User: What is the target, and what is its binding site like?

Expert: It is S-(2-succino)cysteine N-acetyltransferase from Bacillus subtilis. The site consists mostly of loops, with a hydrophobic patch and several charged residues. All structures and binding effects here are model predictions, so experiments might show something different.

User: The target sequence is: MKPRYRLAVERDAEQLLELTLRAYEPIRKLGIRFAAAHADLDLVLKNIRENACYVMEEDGRIIATITLRMPWGKQPGPYGVPHIWWFAVDPDTGKKGIGTKLLQWLEETILRDTLKVPFVSLGTADKHPWLIEMYERKGYVRSGEQDLGKGHITVYMKKQLRHDL

The starting 94-residue minibinder is: GLSRSDAEEAAIKDIWLRLYAVLMEASRSGTAAEIRRLVRRFFRTDRAYRRLKRLARREPGSFAGRYFLRVLRRFLRFLRRYLRAKERAERARQ

Predicted starting complex, target first:
């Protein structure tokens, strides 16, 4: 059984909300104020409508999601390229490597091959150094910081996707 | 499968993702003027864009019409900023 990747549609919203709240429980325990950690159905629906919200399905069930906020969107990233947001893996699958597969698919299939962007960005939190180290191991480099008044410093990171430019 | 509303939303997102890919590919070697010509050609010739633009004109209060027009406005604002930045970089190299 191979996973299937697609854009989310509005009827996915309830399933996505449940997955998101389960996946972000550790973030809530750290006191980090990511928007997804306290999502409601309206926020999920806005994300589906306004951003490129991708899902990973297995056996008809959504097991992971990742969003690109586009540079023409309502909340673009800081660098005028797609910006990764709302990256969540259902903790109840019992499977390892789901997040790595989804991120790799997004980077290679969507960003590099389909959209042909030179690089992608994302934001993390200084209070969550494990996330920063994880993204560094995946080839992301720190590129800036910003205090958005949420009780932590947002750490921006970038990954070069095309080296021949 | 997909409902009509879901299919329309997906079609609208696909237009902008495809146009953005055209912009990114053209930006590898093209000037801002060349990119502007390619984007104009896309707007004149892309069947999905033209179909949804006609729908938005006929039914501006519909979900698809409002969604299409909102994204169009934002994309054009982004494109203007992008092309101005590229023009500045081109002049700086001259």
């Amino acid at each position: 059984m191979k996973p299937r990747y697609r854009l989310a549609v509005e009827r996915d919203a309830e399933q996505l909300l449940e997955l998101t709240l389960r996946a972000y429980e550790p973030i809530r325990k750290l006191g980090i104020r990511f928007a997804a950690a306290h999502a409601d159905l309206d926020l999920v629906l806005k994300n589906i409508r306004e951003n490129a919200c991708y899902v990973m399905e297995e056996d008809g069930r959504i097991i992971a999601t990742i969003t690109l906020r586009m540079p023409w969107g309502k909340q673009p990233g800081p660098y005028g390229v797609p910006h990764i947001w709302w990256f969540a893996v259902d903790p109840d699958t019992g499977k390892k490597g789901i997040g790595t597969k989804l991120l790799q698919w997004l980077e290679e299939t969507i960003l590099r091959d389909t959209l042909k962007v030179p690089f992608v960005s994302l934001g993390t939190a200084d209070k969550h150094p494990w996330l920063i180290e994880m993204y560094e191991r995946k080839g992301y480099v720190r590129s800036g910081e910003q205090d958005l008044g949420k009780g932590h410093i947002t750490v921006y990171m970038k990954k070069q996707l095309r080296h021949d430019l | 499968g997909l409902s009509r509303s879901d299919a329309e939303e997906a079609a609208i997102k696909d237009i902008w993702l495809r146009l953005y890919a055209v912009l990114m590919e053209a930006s590898r070697s093209g000037t801002a003027a060349e990119i502007r010509r390619l984007v104009r050609r896309f707007f004149r010739t892309d069947r999905a864009y033209r179909r949804l633009k006609r729908l938005a004109r006929r039914e501006p209060g519909s979900f698809a019409g409002r969604y299409f027009l909102r994204v169009l406005r934002r994309f054009l604002r982004f494109l203007r900023r992008y092309l101005r930045a590229k023009e500045r970089a081109e002049r700086a190299r001259q």

How do they meet?

Expert: On binder helix 1, Trp16, Leu17, Tyr20, Ala21 and Met24 cover a target patch that includes Met70, Trp72, Leu115 and Val117, while Lys13 hydrogen-bonds to the target backbone. On binder helix 4, Phe75 and Phe78 also rest against target Trp72. Each mutant is built from, and compared with, the best design so far, called the incumbent.

User: What does binder Val71 to Phe do?

Expert: Predicted affinity is higher, and this mutant becomes the incumbent. Val71, on helix 4, only grazes target Trp72, whereas Phe lies against target Glu50. The larger side chain probably fills space that valine cannot reach.

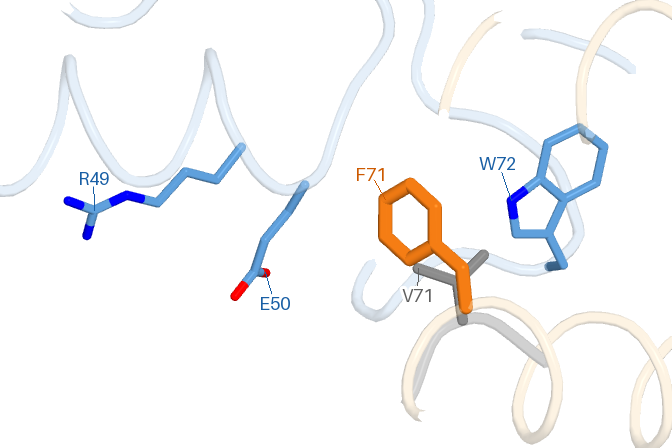
Val71 to Phe, with the old side chain gray, the new one orange, and target Arg49, Glu50 and Trp72 blue. In every panel, a dashed line is a polar contact in that particular model; the discussion ignores those that don't recur across predictions.

User: And Leu17 to His?

Expert: It ranks worse, so Leu stays. This helix 1 leucine contacts target Met70 and Leu115; His keeps Leu115 but trades Met70 for Trp72. A polar ring probably suits this greasy surface less well.

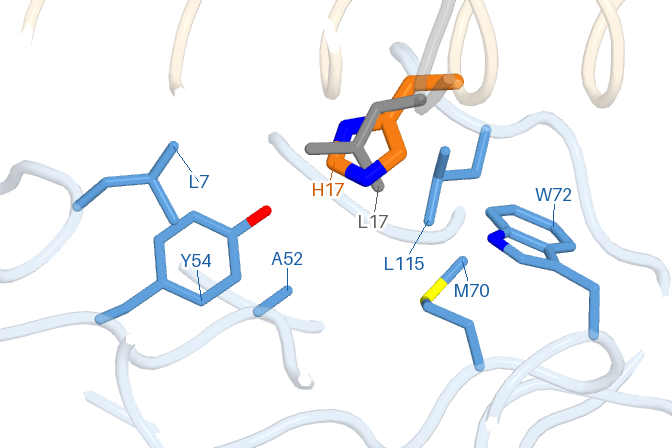
Leu17 to His, with target Met70, Trp72 and Leu115.

User: What about Glu25 to Tyr?

Expert: The modelled interface deteriorates sharply, and Glu is retained. Glu25, on helix 1, lies against target Lys116. The mutant has no reliable bound arrangement, so contacts cannot explain the loss, though a bulky neutral ring may suit that lysine less than an acid does.

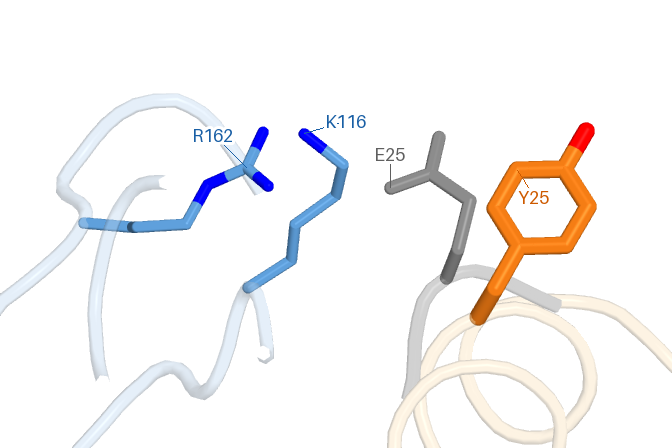
Glu25 to Tyr, with target Lys116 and Arg162.

User: How about Tyr20 to Met with Phe71 to Gly?

Expert: This mutant ranks far worse and is dropped. Tyr20 spans target Met70, Pro71, Trp72, Pro82 and Val117, while Phe71 meets target Glu50. Both rings disappear, and glycine can loosen a helix, but the mutant's placement is uncertain and neither substitution can be blamed alone.

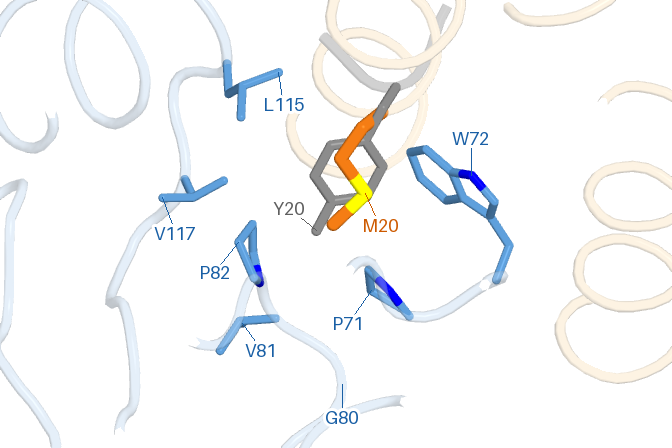
Tyr20 to Met, with target Pro71, Trp72, Pro82 and Val117.

User: What happens with Glu25 to Asp and Tyr67 to Arg?

Expert: Predicted affinity is about the same, so the incumbent stands. Asp25 keeps the contact with target Lys116 and adds a salt bridge. On helix 4, Arg67 gives up tyrosine's hydrogen bond to the backbone of target Arg49 and pairs with target Glu10, but sits near Arg49's positive charge. Gains and costs may cancel.

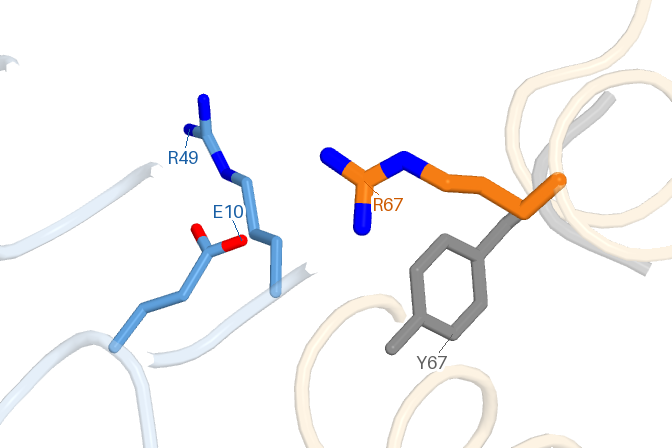
Tyr67 to Arg, with target Glu10 and Arg49.

User: And Asp6 to Arg, Glu9 to His and Arg74 to Lys?

Expert: Together they are predicted to destabilize the complex greatly, and none is kept. On helix 1, Arg6 loses aspartate's contact with target Val9 and approaches the like charge of target Arg11, while His9 only brushes target Glu10. On helix 4, Lys74 hardly engages the target. Lost packing and repulsion may both contribute.

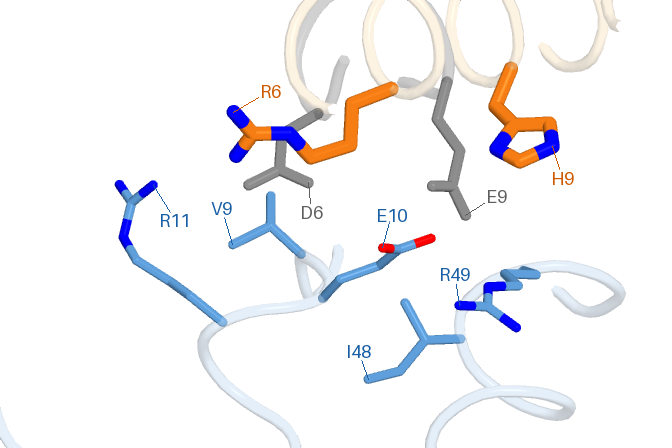
Asp6 to Arg and Glu9 to His, with target Val9, Glu10 and Arg11.

User: What if Asp6 to Arg comes with Glu9 to Asn and Phe75 to Ile?

Expert: Predicted affinity is far lower, leaving the incumbent in place. Two acids near target Glu10 give way to a salt bridge from Arg6 and a hydrogen bond from Asn9, and Ile75 still touches target Trp72. Arg6 does leave target Val9 and approach target Arg49, but the contacts do not readily explain so large a loss.

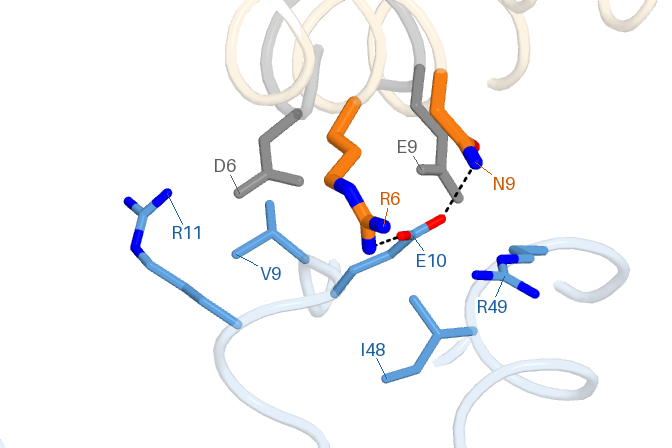
Asp6 to Arg and Glu9 to Asn, with target Val9, Glu10 and Arg49.

User: And Asp6 to Arg with Tyr20 to Trp and Ala21 to Phe?

Expert: It ranks far worse and is discarded. Tyr20 already fits against the hydrophobic patch, and Ala21 against target Leu115, so larger rings might crowd them. That is tentative: no dependable complex emerges, and Arg6 also appears in two other poorly ranked mutants.

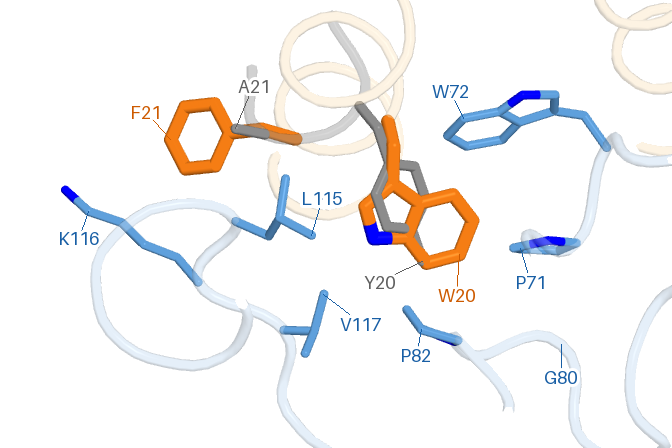
Tyr20 to Trp and Ala21 to Phe, with target Trp72, Pro82 and Leu115.

User: What about Glu9 to Leu with Phe63 to Tyr?

Expert: The modelled interface improves, and both substitutions join the incumbent. Leu9 makes only glancing contacts, but removes a negative charge beside target Glu10. On helix 4, Phe63 scarcely reaches that glutamate, whereas Tyr rests against it and forms a hydrogen bond. Either change could account for the gain.

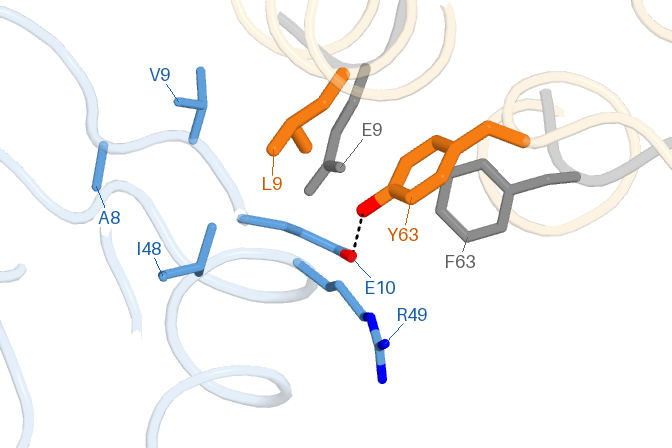
Glu9 to Leu and Phe63 to Tyr, with target Glu10 and Arg49.

User: How does Phe71 to Thr fare?

Expert: Predicted affinity is slightly lower, so Phe remains. In this incumbent the ring leans on target Trp72, while Thr makes no lasting target contact. This fits a modest benefit from a large side chain here.

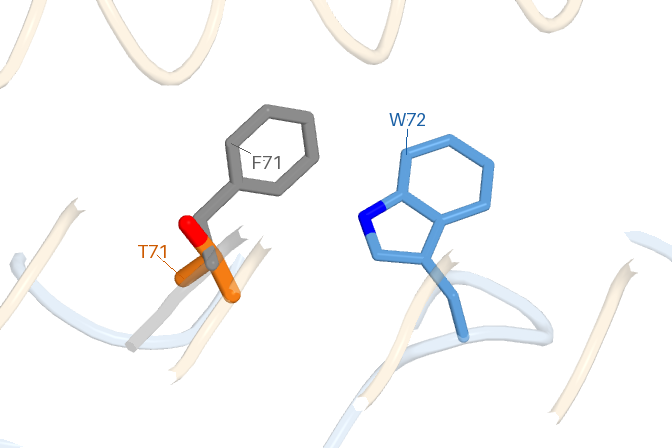
Phe71 to Thr, with target Trp72.

User: And Leu9 to Gln, Trp16 to Phe and Arg28 to Phe?

Expert: The mutant ranks worse and is set aside. Gln9 gains a hydrogen bond to target Glu10, but Phe16 keeps only Trp72 among tryptophan's target partners. Farther along helix 1, Phe28 replaces a salt bridge to target Asp164 with simple packing. This mutant alone cannot show which substitution is costly.

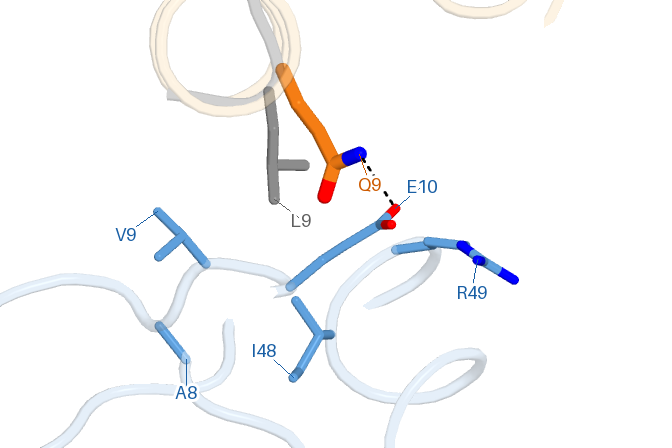
Leu9 to Gln, with target Glu10 and Arg49.

User: What do Leu2 to His and Lys13 to Tyr do?

Expert: They are predicted to destabilize the complex severely, so neither is adopted. Leu2, in a binder loop, touches target Val9, and Lys13 hydrogen-bonds to the backbone of target Ile48, Arg49 and Asn51. Tyrosine is unlikely to reproduce that network, though the mutant cannot be placed reliably and His2 may share the blame.

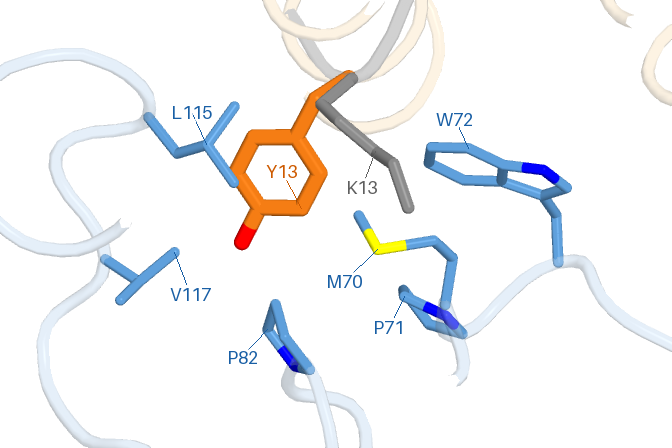
Lys13 to Tyr, with the old binder overlaid on the new pose and target Met70, Trp72 and Leu115 drawn.

User: And Tyr20 to Leu by itself?

Expert: Predicted affinity is much lower, and Tyr stays. Its ring reaches across the target patch, from Pro71 and Trp72 to Leu115 and Val117. The mutant has no trustworthy bound geometry; presumably a shorter, branched side chain cannot replace that broad, flat surface.

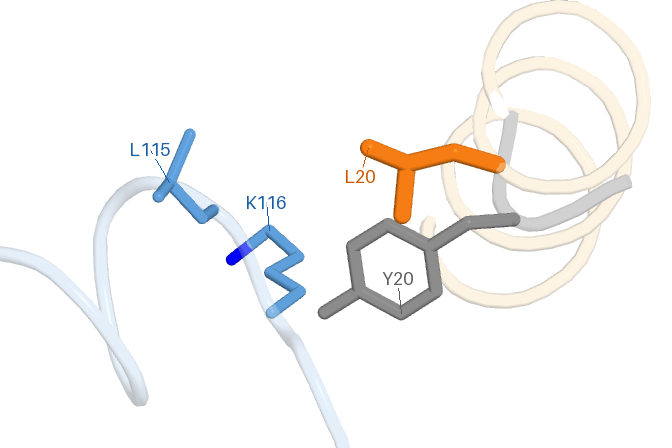
Tyr20 to Leu, with the old binder overlaid on the new pose and target Leu115 and Lys116 drawn.

User: What about just Trp16 to Phe and Arg28 to Phe?

Expert: The ranking is essentially unchanged, and the incumbent holds. Phe16 retains target Trp72 but loses Glu50, Asn51 and Met70. Phe28 lies against target Arg162, shedding both arginine's repulsion there and its bridge to target Asp164. Since this pair is tolerated, Gln9 probably explains the earlier loss when it accompanies them.

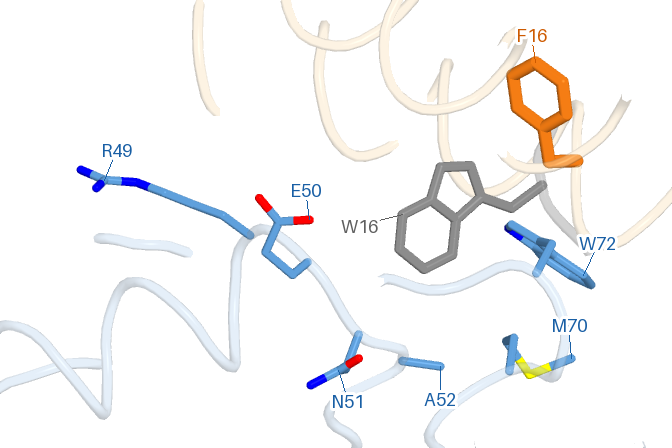
Trp16 to Phe, with target Glu50, Asn51, Met70 and Trp72.

User: And Arg28 to Phe with Phe71 to Thr?

Expert: The modelled interface deteriorates, so the pair is dropped. Phe28 touches target Asp164 and Leu165 without the salt bridge, and Thr71 loses target Trp72. The decline exceeds that of Thr71 alone, suggesting that Phe28 carries some cost in this setting.

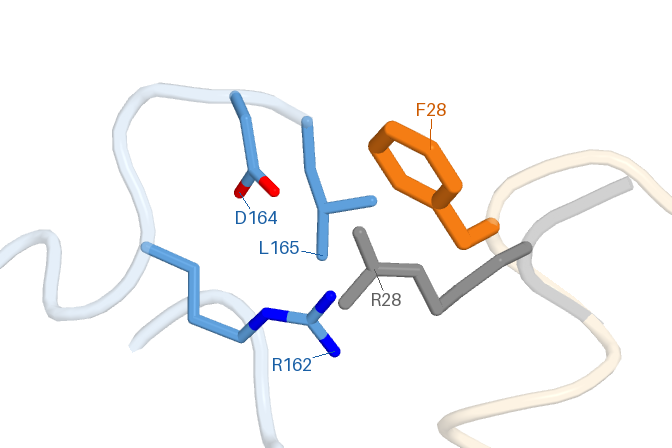
Arg28 to Phe, with target Arg162, Asp164 and Leu165.

User: How does Trp16 to Thr compare?

Expert: Predicted affinity barely moves, and the incumbent is kept. Thr only skims target Trp72, giving up tryptophan's wide contact. Elsewhere, binder Glu25 gains a salt bridge to target Lys116, and binder Tyr63 a hydrogen bond to target Arg49. These may compensate, or Trp16 may contribute less than its size suggests.

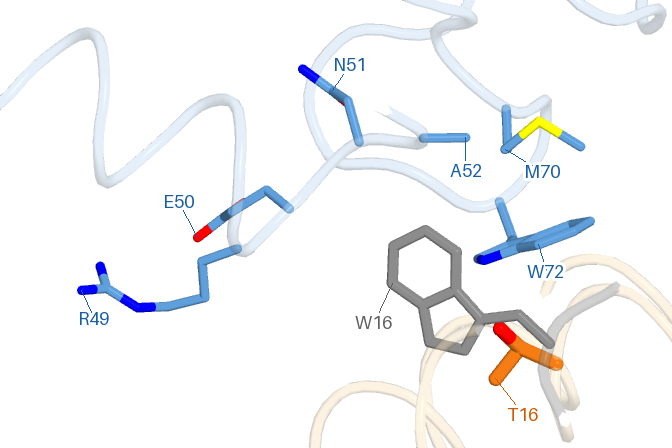
Trp16 to Thr, with target Glu50, Asn51, Met70 and Trp72.

User: What about Ala10 to Leu with Trp16 to Phe and Arg28 to Phe?

Expert: It ranks slightly better and becomes the incumbent. Ala10, on helix 1, has no persistent target contact, whereas Leu reaches target Leu7 and Val9. Phe16 meets target Trp72, and Phe28 target Arg162 and Leu165. Because the two phenylalanines together are neutral, the small gain probably comes from Leu10's hydrophobic packing.

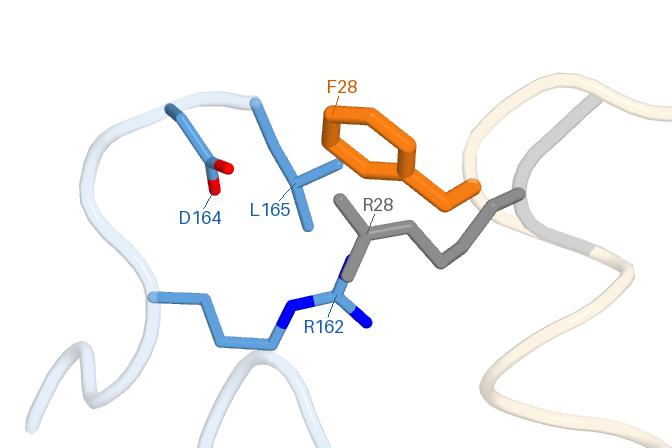
Arg28 to Phe, shown with target Arg162, Asp164 and Leu165.

User: Which design is best overall?

Expert: That incumbent, which ranks far better than the start and has a confidently predicted interface. It carries Glu9 to Leu, Ala10 to Leu, Trp16 to Phe, Arg28 to Phe, Phe63 to Tyr and Val71 to Phe.

Its sequence is: GLSRSDAELLAIKDIFLRLYAVLMEASFSGTAAEIRRLVRRFFRTDRAYRRLKRLARREPGSYAGRYFLRFLRRFLRFLRRYLRAKERAERARQ

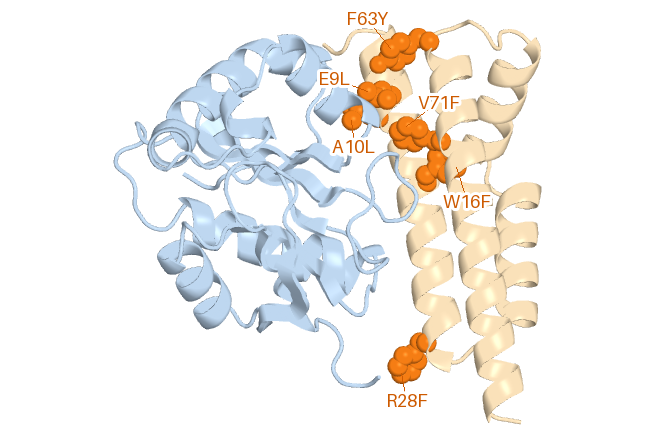
The final complex, with the target pale blue, the binder pale orange, and side chains that differ from the start as orange spheres.

User: So what does this target want from a binder?

Expert: The predictions favor a hydrophobic center, with binder Tyr20 and Leu17 on the target's loop patch and binder Phe71, Phe75 and Phe78 around target Trp72. Single substitutions support the first three, Tyr20 most strongly. Leucine at binder position 10 appears to add a little against target Leu7 and Val9.

Around that center, they favor binder Lys13 for backbone hydrogen bonds, an acid at position 25 beside target Lys116, and binder Leu9 with Tyr63 near target Glu10, although much of this evidence comes from combined substitutions. Binder position 16 tolerates smaller side chains, and position 28 accepts Arg or, in some settings, Phe.

In the binder, the predictions disfavor Leu20, His17, Tyr25, small residues at position 71 and probably Gln9. Every mutant with Arg6 also ranks far worse, even when it forms a salt bridge, though that substitution never appears alone.